Q: What is the target, and where is its site?

A: It is the response regulatory domain of ethylene receptor 1 from Brassica oleracea. The site spans a strand and the helices and loops around it.

Q: The target sequence is KVLVMDENGVSRMVTKGLLVHLGCEVTTVSSNEECLRVVSHEHRVVFMDVCTPGVENYQIALRIHEKFTKRHQRPLLVALTGNTDKSTKEKCMSFGLDGVLLKPVSLDNMRNVLSDRL

The starting design, a 64-residue minibinder, is SPLRVVTFRVSREELDMLPDLADIAAEAYRRDPGAPSAYLPKIVFFRRLGPDEYEITVLYREPN

Folding the sequences together gives this model.
Amino acid sequence: KVLVMDENGVSRMVTKGLLVHLGCEVTTVSSNEECLRVVSHEHRVVFMDVCTPGVENYQIALRIHEKFTKRHQRPLLVALTGNTDKSTKEKCMSFGLDGVLLKPVSLDNMRNVLSDRL
Amino acid sequence: SPLRVVTFRVSREELDMLPDLADIAAEAYRRDPGAPSAYLPKIVFFRRLGPDEYEITVLYREPN
């Protein structure tokens, strides 16, 4: 079971489509508030599209860390971005992300994220 | 072609000397004994092992 957080509707549907094709049960959310309400220990991975400017795209990671008191219950947090600059690296590390998937995203890339961390 | 997987450990100081994700991927490429002539990074994983130690995993492939 996976969760996709993406404020952009087209992007969100593309990501969902790839994951459904891989056989995943996919839930999508379009806001940090909705994400926090929905996220549970049943989710293995949360994919977060962070291409929209602003630190709030990453703040959901801190909120998820706070929600889960046992680390094994917390889903892996993976950002989707086309940006590799220093700011992106620093945000991923400071907000406690487990990984980054660099755009453009393919079916094979997504399969490897799921395999390597499962 | 399949993604290549490179995992390596770095200190906090070493990681700070790799300013962006592209630099981290280049370091993984330098450490890959079977590295192709060119590479395209796709996935980077971070795992903090302690206050001064990280384990980095990079997945990359040849372009096209």
């Amino acid at each position: 079971k996976v969760l996709v957080m993406d404020e952009n509707g087209v992007s969100r549907m593309v990501t969902k489509g790839l994951l459904v094709h891989l056989g995943c049960e996919v839930t999508t959310v379009s806001s940090n508030e909705e994400c926090l309400r929905v996220v549970s220990h049943e989710h293995r991975v949360v994919f977060m599209d962070v291409c929209t400017p602003g630190v709030e795209n990453y703040q959901i990671a801190l909120r998820i860390h706070e929600k889960f008191t046992k680390r094994h219950q917390r889903p892996l947090l993976v950002a989707l971005t086309g940006n590799t600059d220093k700011s992106t690296k620093e945000k991923c590390m400071s907000f406690g992300l487990d990984g980054v998937l660099l755009k453009p995203v393919s079916l094979d890339n997504m399969r490897n994220v799921l395999s390597d961390r499962l | 072609s399949p993604l290549r997987v490179v995992t390596f450990r770095v200190s906090r100081e070493e990681l700070d000397m790799l300013p962006d994700l592209a630099d981290i991927a280049a370091e993984a490429y330098r450490r890959d004994p079977g590295a192709p002539s060119a590479y395209l990074p796709k996935i980077v994983f971070f795992r903090r092992l302690g206050p001064d130690e990280y384990e980095i995993t990079v997945l990359y492939r040849e372009p096209n």

What are the comparisons based on?

A: All structures and binding changes here are computed predictions, not measurements. Each mutation is made on the best design so far, the working design, and compared with it.

Q: If we make L15->R, do we lose affinity?

A: Yes, predicted affinity falls sharply. L15, in the binder's first helix, lies against target K89 and M93, and its backbone hydrogen-bonds to K89. Arginine yields no reliable pose, perhaps because it puts a positive charge beside that lysine.

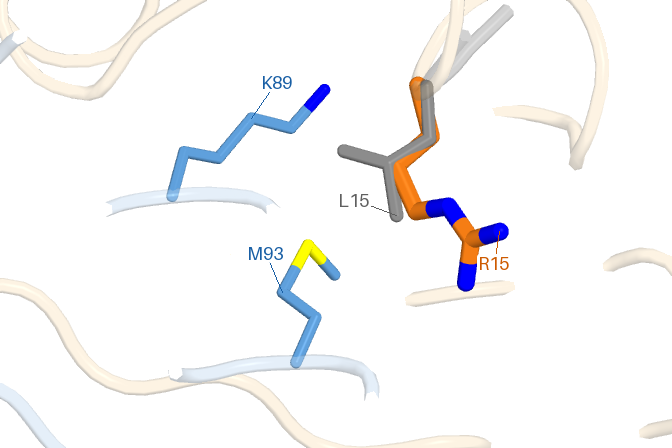
L15->R near target K89 and M93, with the old side chain gray, the new one orange and target residues blue. These views use one predicted model apiece and draw its polar contacts as dashes; a bond that most other predictions lack is treated as absent in the text.

Q: How does I43->E alter the way the binder recognises the target?

A: Predicted recognition worsens. I43, on the binder's second strand, touches target L101, N109 and V113. The glutamate variant cannot be placed with confidence; burying a charge against leucine and valine is probably costly.

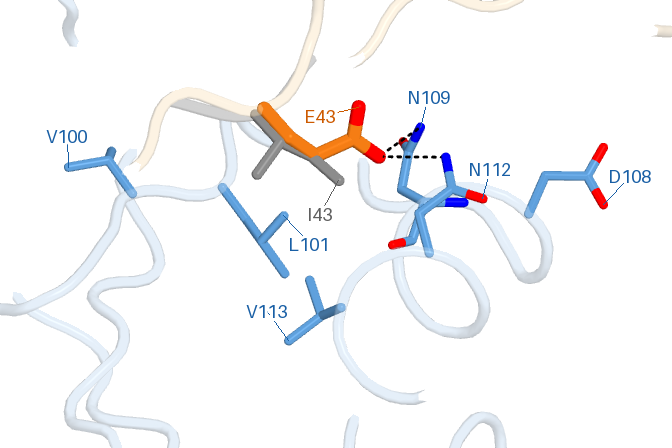
I43->E with target L101, N109 and V113.

Q: Does the P19->Y variant outperform the working design at binding?

A: No, they are predicted to perform alike. The binder's loop proline only grazes target K86 and K89. Tyrosine rests against K86, and binder L21 gains contact with target T88, but these additions bring no clear benefit and proline stays.

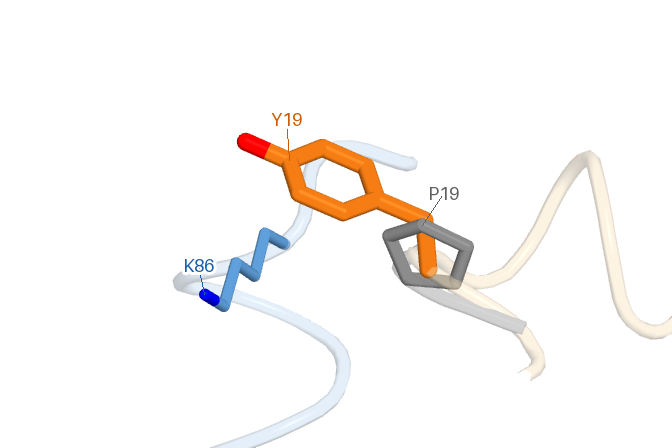
P19->Y beside target K86.

Q: Does the L21->V variant still hold onto the target as well as before?

A: No, it is predicted to hold on less well. L21, in the binder's second helix, nestles among target T84, K89 and V100 and shares a backbone hydrogen bond with T84. Valine leaves the pose uncertain. It is still hydrophobic, but may be too short to fill the space.

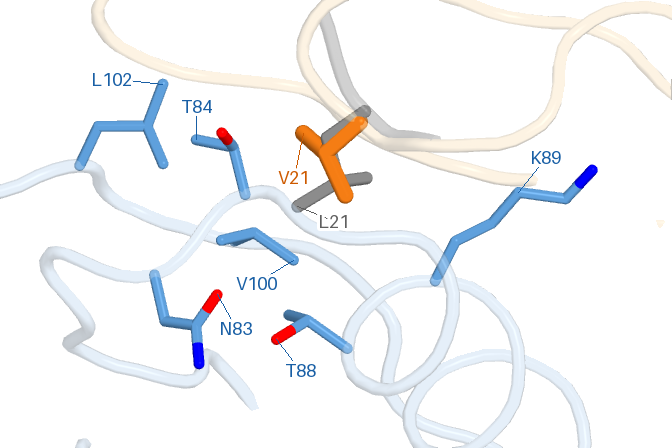
L21->V among target T84, K89 and V100.

Q: Does D20->W cost us affinity?

A: Yes, the predicted loss is large. D20 sits in a binder loop against target D85 and K86. No dependable pose emerges with tryptophan, whose bulky rings may crowd this close approach.

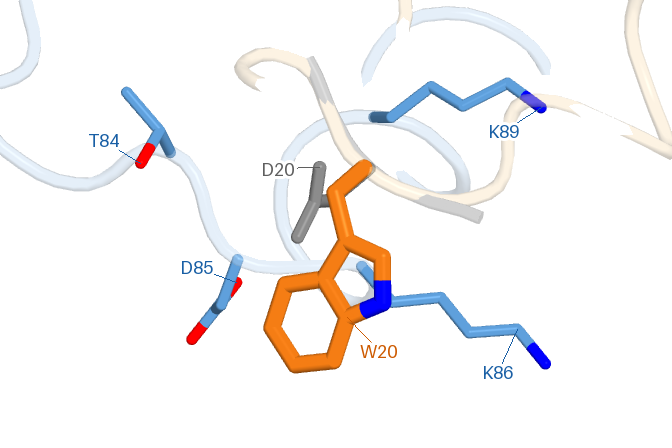
D20->W near target D85 and K86.

Q: What does F46->Y do to recognition?

A: It worsens in the prediction. F46, on the binder's second strand, leans on target M93 and pairs its backbone with target D98. Tyrosine adds only a hydroxyl, yet the placement becomes doubtful. That polar group may suit the methionine's surroundings poorly.

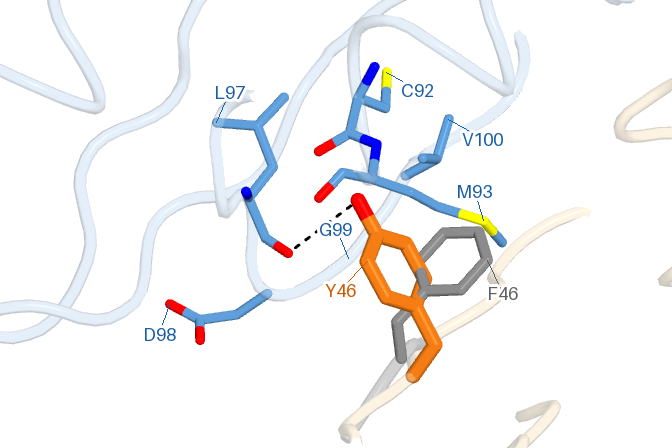
F46->Y with target M93 and D98.

Q: Does I24->N bind better than the working design?

A: No, it is predicted to underperform badly. I24, in the binder's second helix, lies against target K89, and asparagine gives no trustworthy pose. Lysine has a long hydrocarbon stem, which isoleucine probably covers better than a short polar side chain can.

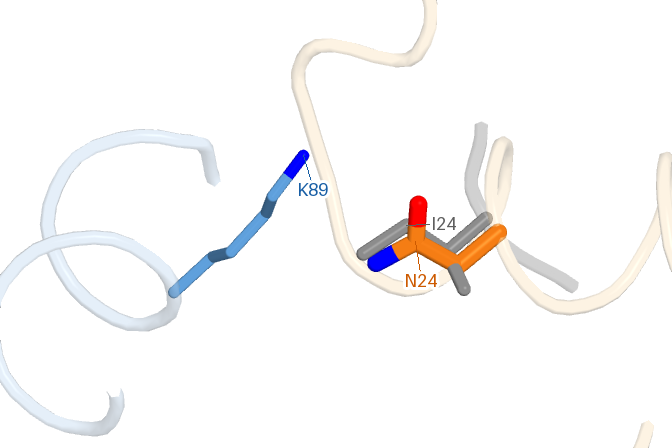
I24->N beside target K89.

Q: With L21->H, does the binder hold on as well?

A: No, its predicted hold is far weaker. Histidine brings a flat, polar ring to the space leucine fills among target T84, K89 and V100, and the pose is unresolved. Both shape and polarity may be at fault.

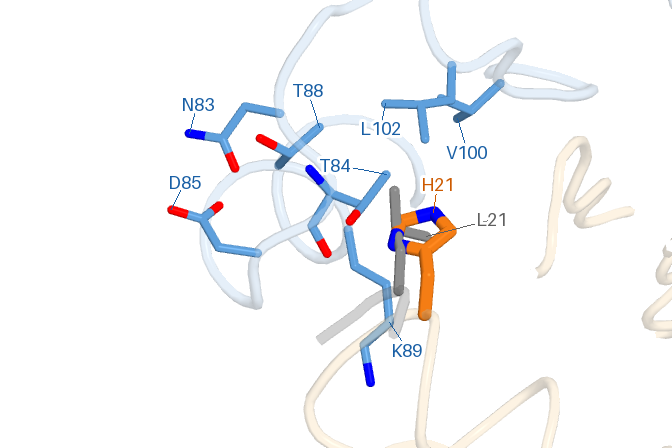
L21->H among target T84, K89 and V100.

Q: If we make L21->N, does affinity drop?

A: Yes, steeply in the prediction. Asparagine branches like leucine but offers a polar amide to target V100 and its neighbours, and no reliable arrangement results. This suggests that the position needs hydrophobic character as well as shape.

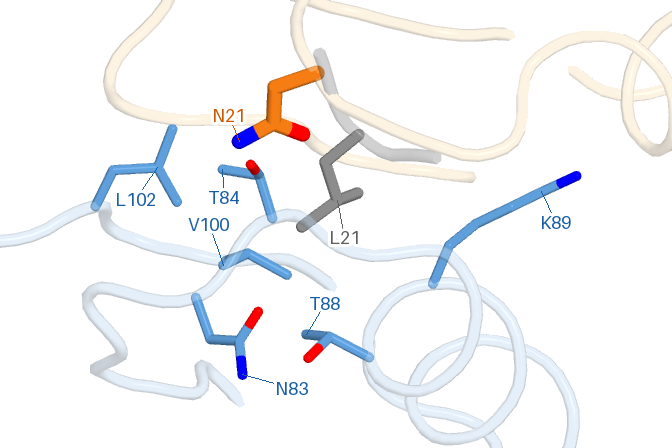
L21->N laid onto the earlier design's pose, with target T84, K89 and V100.

Q: How does K42->Y affect recognition?

A: Predicted recognition declines. K42, on the binder's second strand, pairs its backbone with target L102, hydrogen-bonds to the backbone of target P104 and touches target N109. Tyrosine leaves the complex uncertain, possibly because a rigid ring cannot reproduce the flexible lysine's bond to P104.

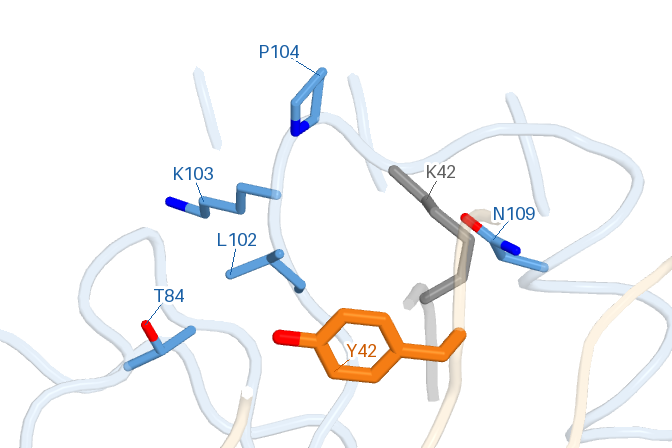
K42->Y with target L102, P104 and N109.

Q: Does I43->S outperform the working design?

A: Yes, by a wide predicted margin. Serine keeps the contact with target L101 and gives up those with N109 and V113. Binder K42 trades its packing against target N109 for a backbone hydrogen bond to it, binder L3 shifts from target N112 to D108, and binder L21 reaches target T88. A smaller side chain may let the strand settle more snugly. I43->S joins the working design.

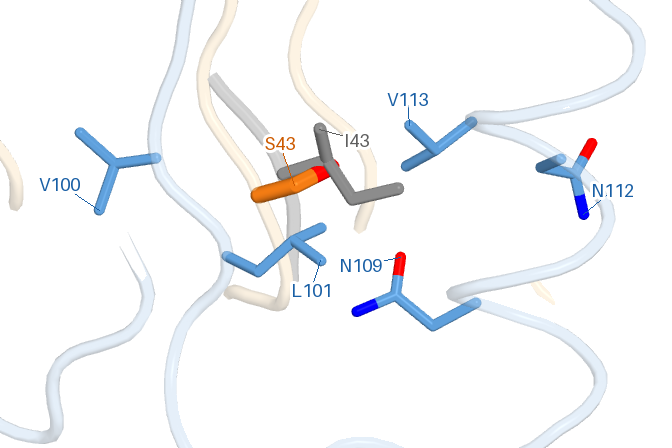
I43->S with target L101, N109 and V113.

Q: On this background, does L15->R hold on as well as before?

A: No, it is again predicted to hold far less well. Leucine's contacts with target K89 and M93 give way to an uncertain pose. Serine at binder position 43 does not offset the likely clash of charges here.

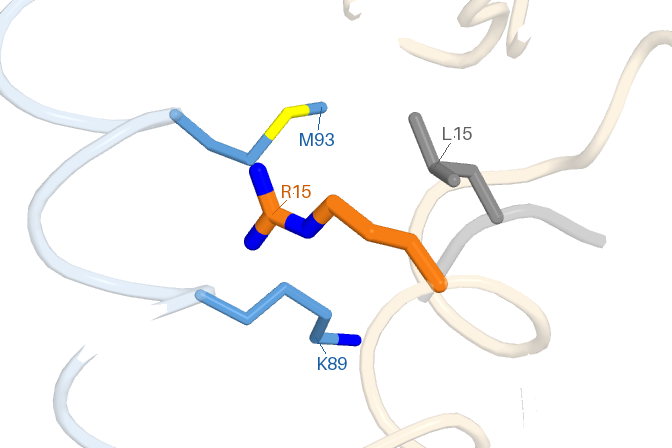
L15->R on the serine-bearing design, near target K89 and M93.

Q: Do we lose affinity with S43->N?

A: Yes, predicted affinity falls a long way. Asparagine hydrogen-bonds to target N109 but loses serine's contact with target L101. Binder K42 reverts from its backbone bond with N109 to simple packing, and binder L3 returns from target D108 to N112, although binder P41 gains contact with target L102. Since isoleucine, glutamate and asparagine all trail serine, small size seems to matter more than polarity.

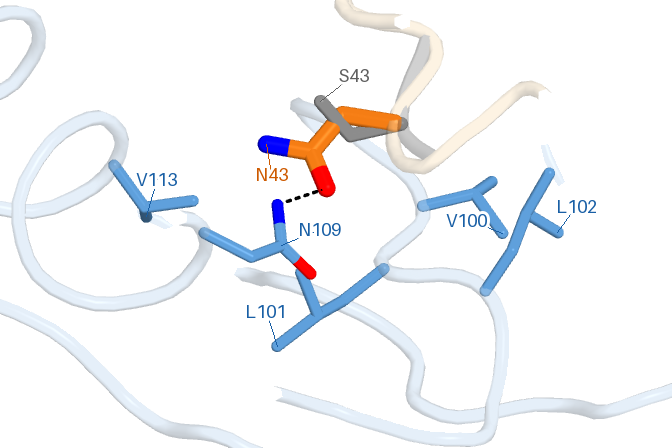
S43->N with target L101 and N109.

Q: How does D20->A change recognition?

A: Predicted recognition improves. Alanine keeps the contact with target D85 and drops the one with K86, which binder P19 now takes up. Binder A22 gains a backbone hydrogen bond with target T84. Removing a negative charge beside D85, without adding tryptophan's bulk, plausibly lets the loop sit closer. D20->A is carried forward.

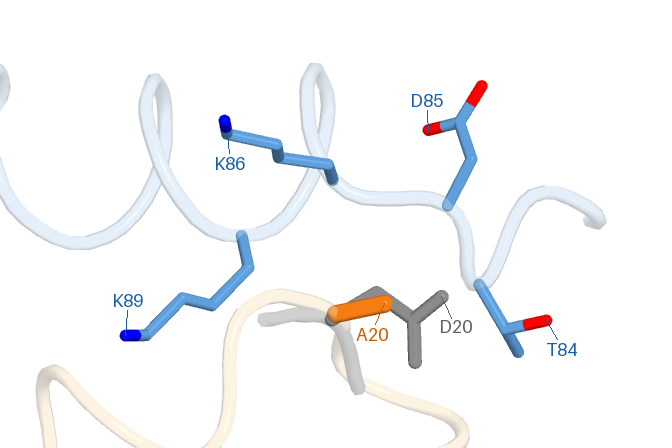
D20->A near target T84, D85 and K86.

Q: Is L21->E a better binder than the working design?

A: No, it is predicted to be much poorer. Leucine now sits among target T84, T88, K89 and V100, and glutamate gives no credible pose. Any attraction to K89 is probably outweighed by the cost of burying a charge.

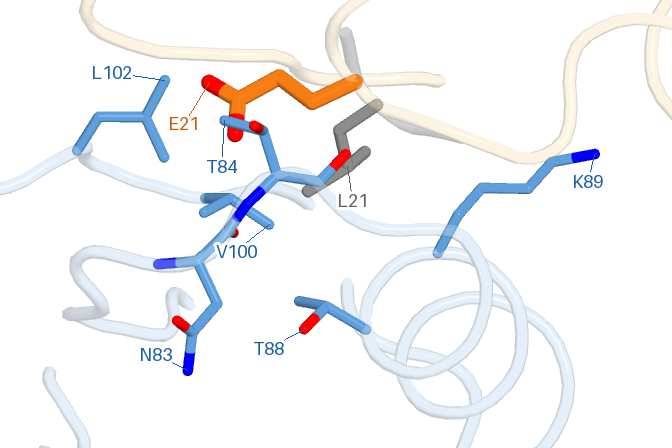
L21->E laid onto the earlier design's pose, with target T84, T88, K89 and V100.

Q: Does L15->Y keep its hold on the target?

A: Not as well, according to the prediction. Tyrosine retains leucine's contacts with target K89 and M93, including the backbone bond. However, binder F46 and Y54 both lose M93, F46 gains target G99, and binder P19 loses target K86. The larger ring seems to keep its own contacts at its neighbours' expense.

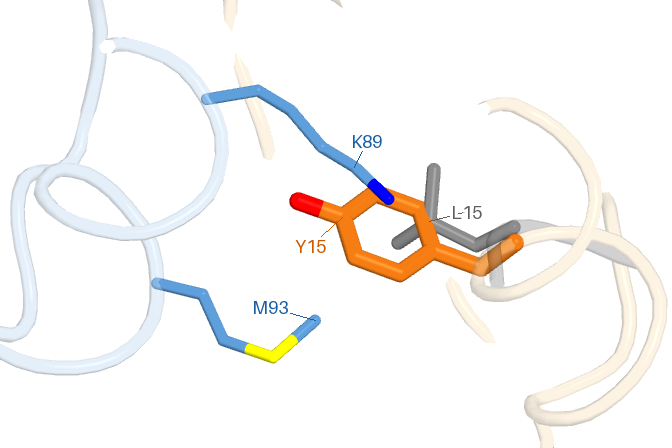
L15->Y beside target K89 and M93.

Q: If we make L21->R, do we lose affinity?

A: Yes, predicted affinity drops heavily. Arginine replaces leucine's fit among target T84, T88, K89 and V100 with an unsettled pose. Both charges fare poorly here, which points to a need for a hydrophobic side chain.

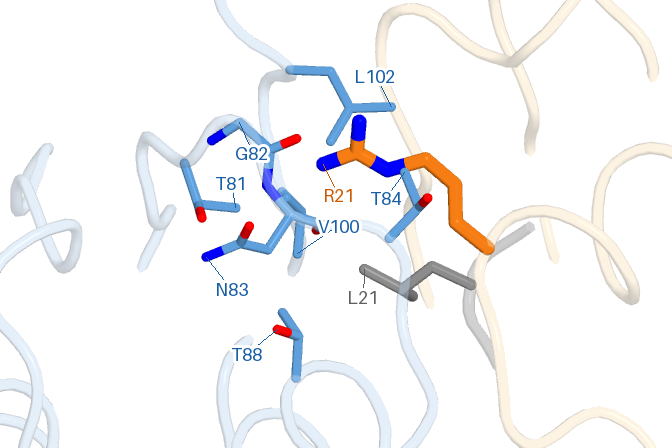
L21->R laid onto the earlier design's pose, with target T84, T88 and V100.

Q: How does L3->F alter recognition?

A: Predicted recognition worsens. L3, in a loop near the binder's N-terminus, touches target D108. Phenylalanine also reaches target N109 and N112, and binder K42 regains its packing against N109, but the salt bridge from binder R61 to D108 disappears. That ion pair may be worth more than the added packing.

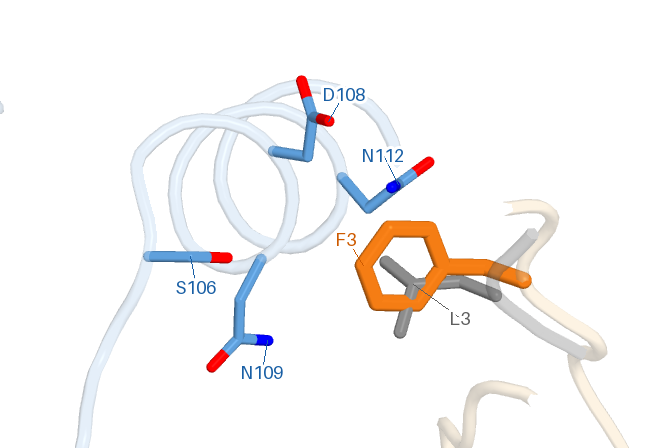
L3->F with target D108, N109 and N112.

Q: Which design is best overall?

A: The one carrying D20->A/I43->S, which has a confidently modelled interface and is predicted to bind far better than the start. Its sequence is SPLRVVTFRVSREELDMLPALADIAAEAYRRDPGAPSAYLPKSVFFRRLGPDEYEITVLYREPN

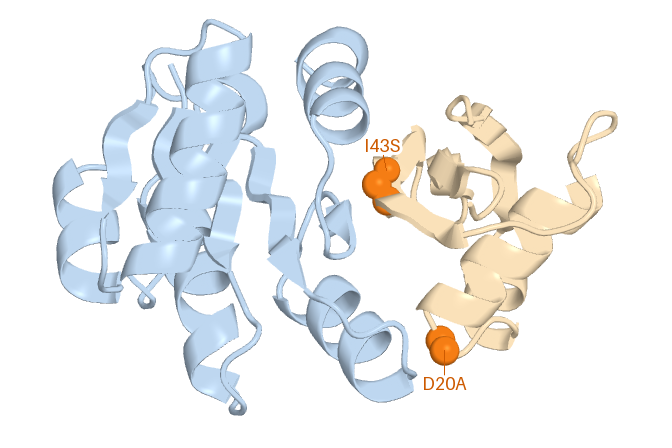
The final complex, with the target pale blue, the binder pale orange and the side chains that differ from the start as orange spheres.

Q: What does this target want from a binder?

A: The predictions favor a binder strand paired with the target's backbone, binder K42 with target L102, V44 with V100 and F46 with D98. Along that strand they favor lysine at 42, a small serine at 43 and phenylalanine at 46. Binder F45 also covers target V78, V113 and R117, though no mutation tests it.

Around target K89 and M93, they favor aliphatic side chains at binder L15, L21 and I24, with leucine at 21 beating every replacement tried. Small, neutral alanine suits binder position 20 beside target D85, while position 19 accepts proline or tyrosine. Leucine at binder position 3 appears to leave room for R61's salt bridge to target D108.

They disfavor charged or polar groups in the hydrophobic patch, larger rings at binder positions 3, 15 and 20, and new contacts that displace existing ones. Both predicted gains come from smaller side chains, each accompanied by a new hydrogen bond from the binder's backbone nearby.